A minibinder against a PF11372 domain protein from Bacillota

The starting design was a helical minibinder of 78 residues. It sat on its target, a PF11372 domain protein from Bacillota, mainly through its first and third helices and the loop leading into the third.

Target sequence: MQTITKHELQKMGFGPSQSADIVRRAKIYLVNKGYGYYSSKRLGRVPLSSVEHILGFPIDTKELEEKHHHA

Starting binder sequence: PPLSLRERMIKVVARFAVRYEQGPAAAREAIAEIKRESGGRIRFPSIEQGLWLYDLFAGNPESRRLLERYMAEERRRQ

Co-folded model of the target and the binder:
Amino acid sequence: MQTITKHELQKMGFGPSQSADIVRRAKIYLVNKGYGYYSSKRLGRVPLSSVEHILGFPIDTKELEEKHHHA
Amino acid sequence: PPLSLRERMIKVVARFAVRYEQGPAAAREAIAEIKRESGGRIRFPSIEQGLWLYDLFAGNPESRRLLERYMAEERRRQ
């Protein structure tokens, strides 16, 4: 299962507060689905699919690797 | 160079936002059109989700500038 943090979202071009908001909403979504593990404020890594869900967009794994590793 | 994920998202959100200016029924139609055109890959589950994405991008100066540009382009197409 692929996972993502706010730092990887920032490397994709989202601002710091945008990235934090995305992860926060993904955690709320996961808790609402019954995954209480994600209620922890210290937890910053979420399943990629949860972020795809709250954004409504697929995230290509190529975007995670190439966009955020400077060539 | 191809548009980043963020830029592609802003473009789609701009289309939604312009339709929302015409009312919630037009916004719902835009959601259905976007889903159909993307082969189901882009799925806004509600107007509330679309408005949250709009606010997300509007709250950052750089993304707000792109959002406003794409909305102006979309209005010309309408």

Binder M9, V12, I42 and F44 gathered around target F57, in a loop. From helix 3, binder W52 and L56 lay against the target's helices around I22, while L53 and the binder's own F57 met target L55 and F14, respectively. All structures and outcomes described here were computed, and none was measured.

The first variant carried M9→R/F44→Y, and predicted binding moved sharply downward. Both original side chains had touched target F57, with M9 also reaching target F14 and L55; afterwards the binder could not be placed reliably. A charge in that greasy patch was the likely trouble, though the tyrosine may have contributed.

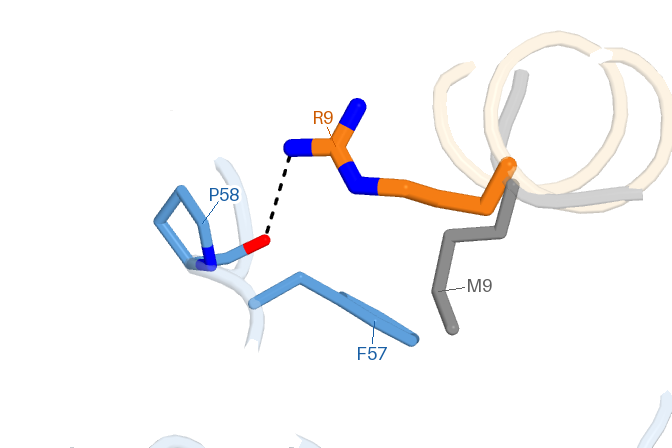
M9→R near target F57 and P58, with the old binder laid onto the new pose, the old side chain gray, the new one orange and target residues blue. Throughout, dashed lines are the polar contacts of just the one model drawn; a bond that most other predictions lack is treated as absent in the text.

Given R8→Q/R41→K/L56→V, modelled binding dropped. Glutamine gave up the salt bridge to target E63, while lysine still rested on target P58. Valine kept the backbone hydrogen bond to target Q18 but touched target F14 in place of I22. Either lost contact could have mattered.

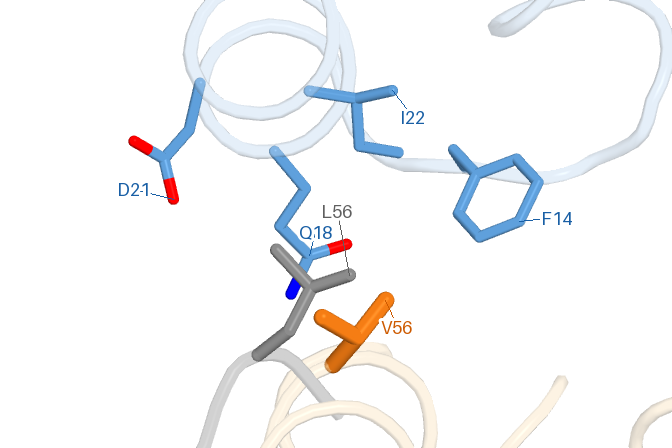
L56→V beside target F14, Q18, D21 and I22.

Following R41→E/P45→E, the binder was expected to bind more tightly. Glutamate lay on target P58 as arginine had, and E45 grazed target H53, where proline had had no lasting partner. Binder Q49 gained a hydrogen bond to the H53 backbone. That bond or the added negative charge may have helped, and this variant became the parent sequence.

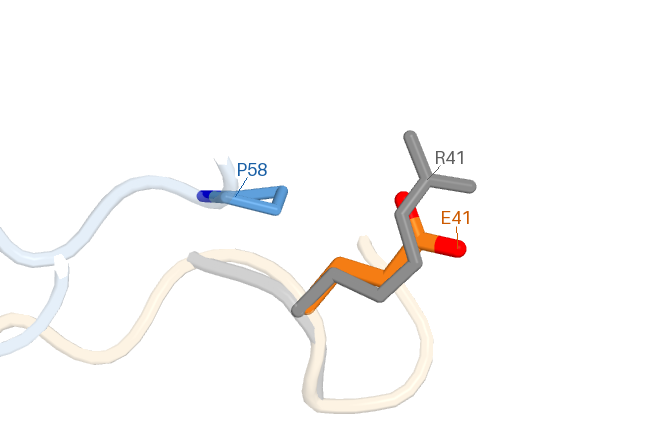
R41→E next to target P58.

In the predictions, M9→A/A26→G/E45→S appeared to compromise binding. Alanine at position 9 kept target F57 but no longer reached F14 or L55, and serine lost the light touch on target H53. Position 26 stayed off the interface. I suspect an underfilled hydrophobic patch, although glycine could also have loosened helix 2.

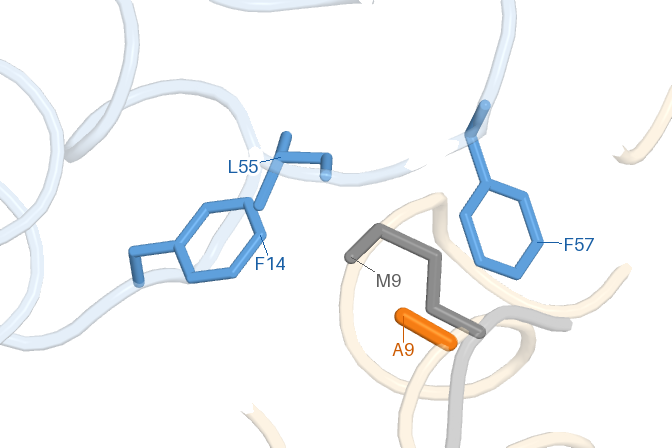
M9→A with target F14, L55 and F57.

For L5→M/F44→V, the computed effect on binding was unfavorable. L5 had covered target M12, F57 and I59, whereas methionine met F57 and P58. Valine lost phenylalanine's contact with target F57. The binder also shifted, taking its R6 off target G13 and its M9 off target F14, and new contacts from helix 3 apparently did not compensate.

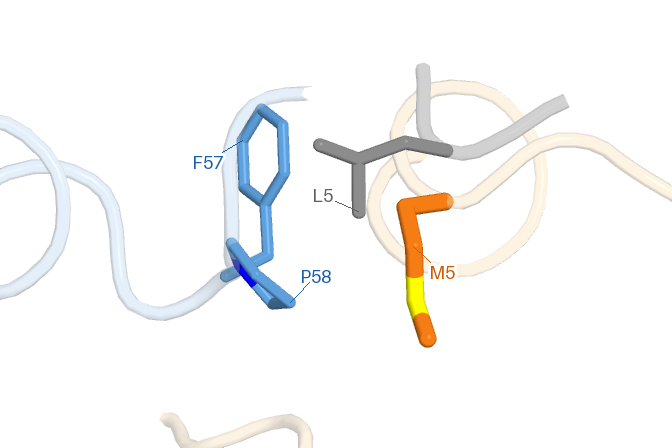
L5→M near target F57 and P58, with the old binder superposed on the new pose.

After V12→A/I42→V/N60→D, predicted binding moved neither up nor down to speak of, and the parent sequence was kept. Alanine only brushed target F57, and binder F44 lost its contact there, but V42 held on as isoleucine had. Position 60 still lay against target Q18. Somewhat thinner packing seemed tolerable in this combination.

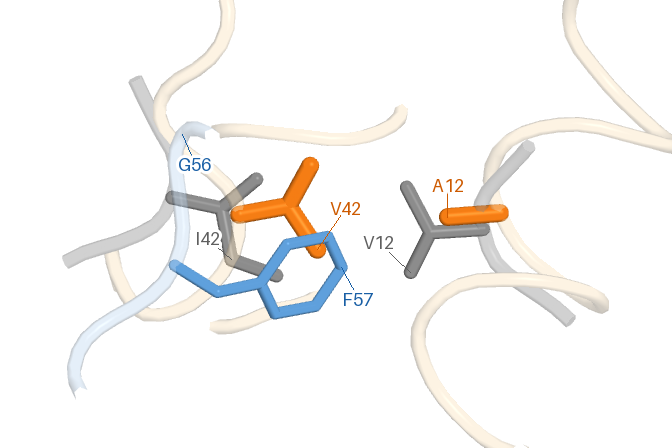
I42→V and V12→A beside target G56 and F57.

With I42→Q/R43→S/W52→D, modelled binding fell steeply. I42 had touched target F57, R43 had paired backbones with target G56, and W52 had spanned target I22, R25, I54 and L55. No dependable arrangement remained, plausibly because two hydrophobic contacts had turned polar at once.

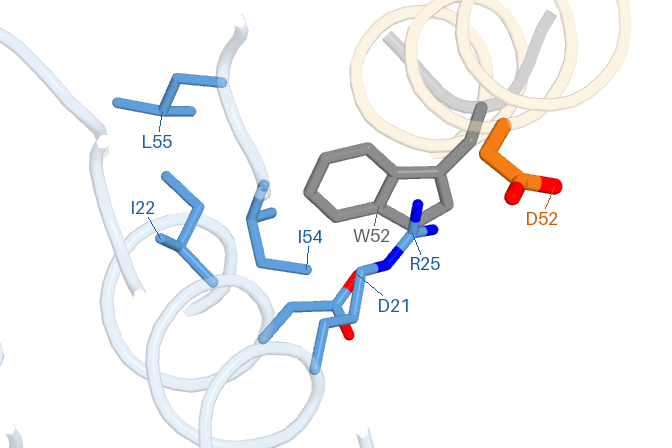
W52→D with target D21, I22, R25, I54 and L55.

Following E41→W/L56→W, the binder was expected to bind far less tightly. W41 stayed on target P58, W56 added target F14 and L55 to leucine's contacts, and the binder's loop gained polar bonds to target E52 and G56. However, binder W52 came off target I22 and binder F57 off target F14. The extra bulk may have displaced neighbors that mattered more than the new contacts.

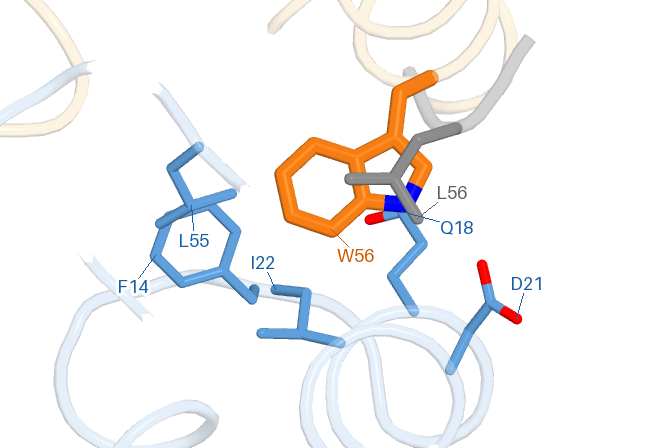
L56→W among target F14, Q18, D21, I22 and L55.

E48→A/W52→Y appeared to weaken predicted binding. Alanine removed a salt bridge to target R25. Tyrosine stayed against R25 and hydrogen bonded to target D21, but lacked tryptophan's reach to I22, I54 and L55. The smaller ring probably covered this surface poorly, though its cost cannot be separated from that of the salt bridge.

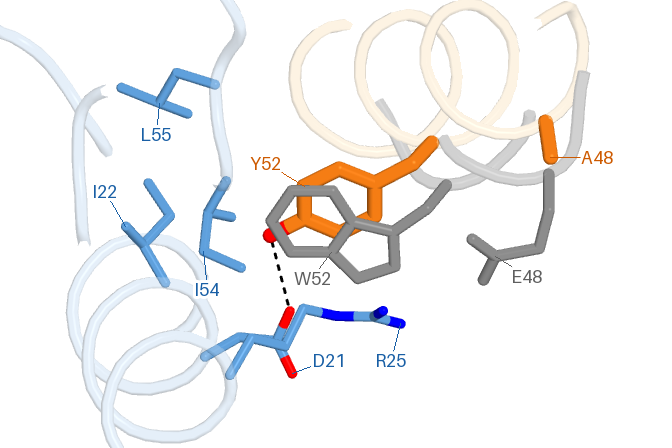
W52→Y and E48→A facing target D21, I22, R25, I54 and L55.

The computed verdict on R8→M/W52→E was strongly unfavorable. Methionine settled on target F57, which R8 had only skimmed in this parent sequence. Glutamate reduced tryptophan's broad footprint to a glancing contact with target R25, suggesting that an opposite charge was no substitute for a large nonpolar surface.

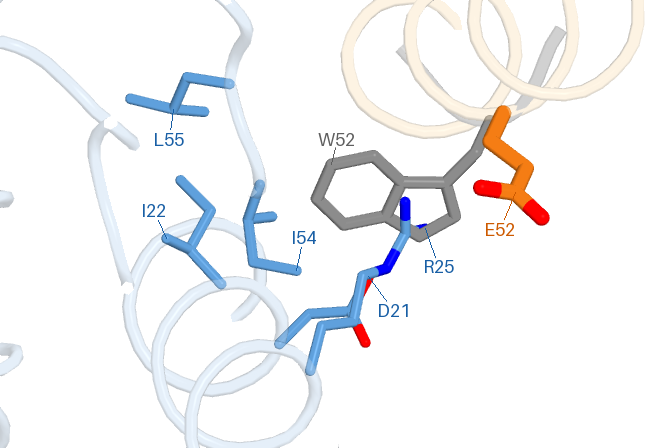
W52→E near target D21, I22, R25, I54 and L55.

After I42→V/N60→D/S63→D, predicted binding moved upward. V42 kept target F57, D60 eased away from target Q18, and D63 hydrogen bonded to Q18 as serine had. The first two mutations had been neutral alongside V12→A, which hints at aspartate being a better acceptor at position 63, although V12→A could have masked a gain. All three entered the parent sequence.

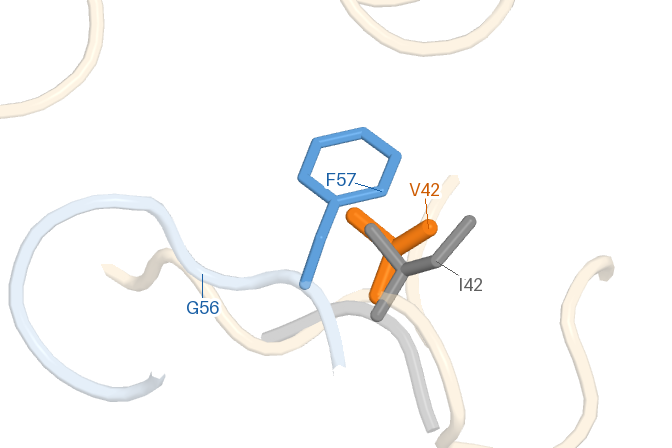
I42→V beside target G56 and F57.

Given P24→K/G50→L, modelled binding rose, and both mutations were carried forward. Neither position made a lasting target contact before or after. Elsewhere, binder F44 gained target G56 and binder W52 lost target L55, which hardly explains the result. Replacing glycine may have steadied helix 3, but that is conjecture.

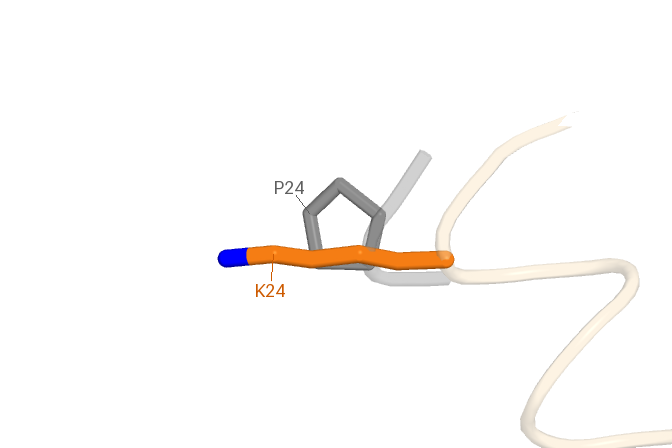
P24→K, with no target residue near enough to draw.

Following R43→Q/F44→P, the binder was expected to bind about as tightly as the parent sequence, which was retained. Glutamine preserved the hydrogen bond to target G56, understandably for a bond between backbones. Proline lost target F57 and only grazed G56, while binder W52 regained target L55 and binder R8 lost its salt bridge. Neither original loop side chain seemed essential.

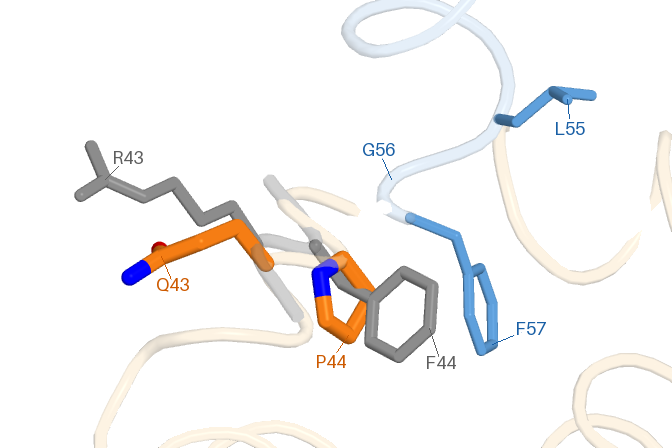
F44→P and R43→Q along target L55, G56 and F57.

In the predictions, L5→D/D63→Y appeared to compromise binding severely. L5 had rested on target M12 and F57, and D63 had bonded to target Q18; the variant found no convincing placement. A carboxylate against nonpolar residues and a bulky ring at a small polar site were both plausible causes.

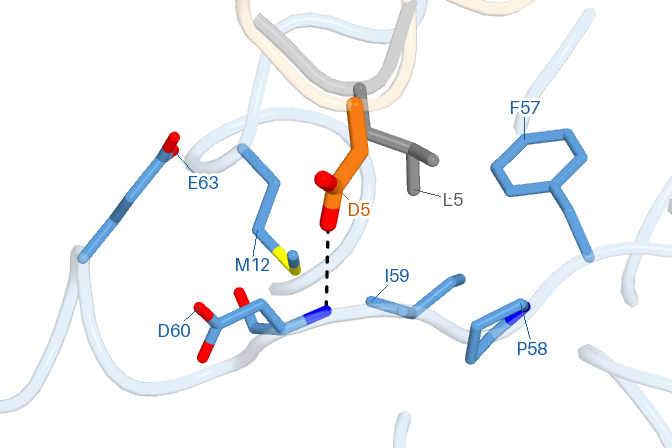
L5→D with target M12, F57, P58, I59, D60 and E63.

For L56→F/F57→V/D63→A, the computed effect was very unfavorable. F56 added target F14 to leucine's contacts, while binder V57 lost F14 and alanine gave up the hydrogen bond to target Q18. Binder W52 again left target I22, consistent with crowding from position 56, though any of these losses could have contributed.

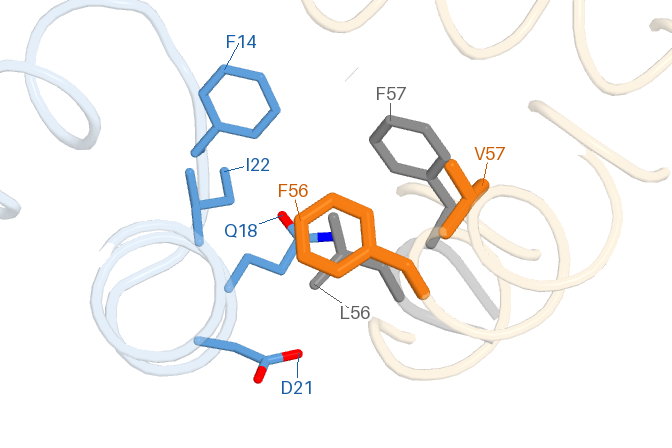
L56→F and F57→V beside target F14, Q18, D21 and I22.

After R6→L/W52→Q, predicted binding moved far downward. Leucine still lay on target G13 and F14 but lacked arginine's hydrogen bond to the G13 backbone. Glutamine exchanged tryptophan's packing for a backbone hydrogen bond to target R25, and binder Q49 lost its bond to target I54. The other replacements of W52 make it my main suspect.

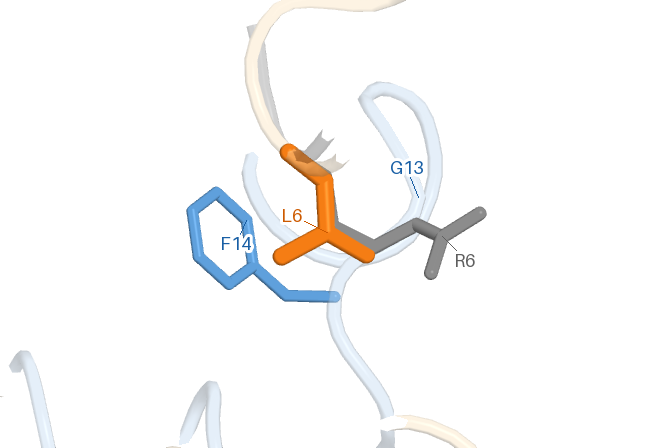
R6→L against target G13 and F14.

With L53→I/L56→F, modelled binding dropped heavily. Isoleucine kept target L55. Phenylalanine picked up target F14 but lost the backbone hydrogen bond to target Q18. Binder R8 lost its salt bridge, and binder W52 once more came off target I22, so crowding at position 56 seemed likely, although a beta-branched residue at 53 might also have strained the helix.

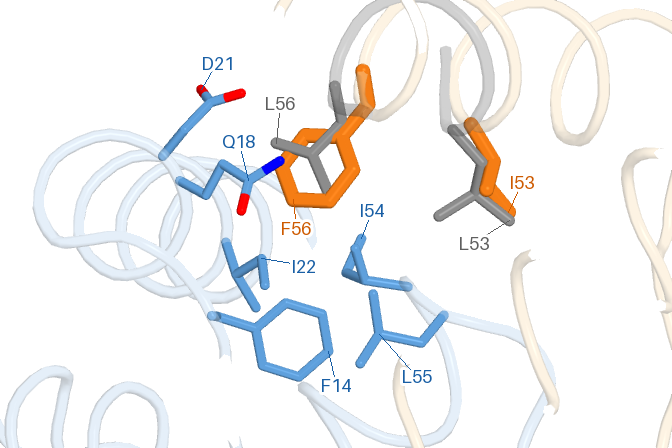
L56→F and L53→I with target F14, Q18, D21, I22, I54 and L55.

The best design was therefore P24→K/R41→E/I42→V/P45→E/G50→L/N60→D/S63→D. It had a confidently modelled interface and was predicted to bind far better than the start.

Final binder sequence: PPLSLRERMIKVVARFAVRYEQGKAAAREAIAEIKRESGGEVRFESIEQLLWLYDLFAGDPEDRRLLERYMAEERRRQ

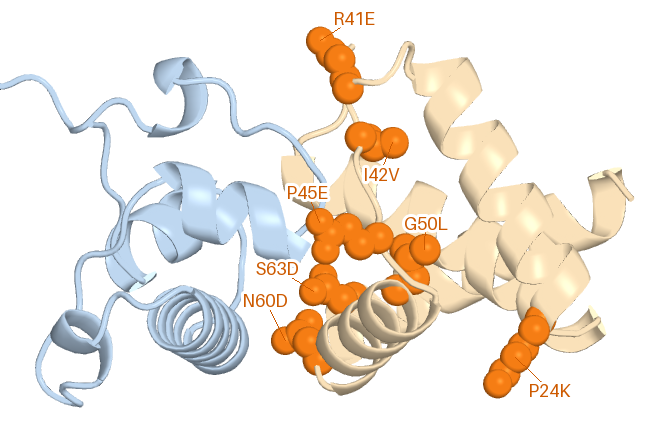
The final complex, with the target pale blue, the binder pale orange and side chains that differ from the start as orange spheres.

With the caveat that no mutation was tried alone, the predictions favored keeping the hydrophobic center intact. That meant binder L5 and M9 as aliphatic cover for target M12, F14, L55 and F57, supported by nonpolar residues at binder positions 12 and 42. Helix 3 did best with tryptophan at 52, leucines at 53 and 56 and phenylalanine at 57. Around this center, the favored design kept polar links from binder R6 to target G13, R8 to E63, the position 43 backbone to G56, Q49 to the H53 and I54 backbones, and D63 to Q18.

Predicted gains came from the rim and beyond, in combinations that put acidic residues at binder positions 41, 45, 60 and 63 or removed proline and glycine from helices. The side chains at 43 and 44 allowed some latitude. The predictions argued against charge at 5 or 9, shrinking 9 or 57, replacing W52 with anything smaller or more polar, and putting an aromatic at 56, even when it added contacts.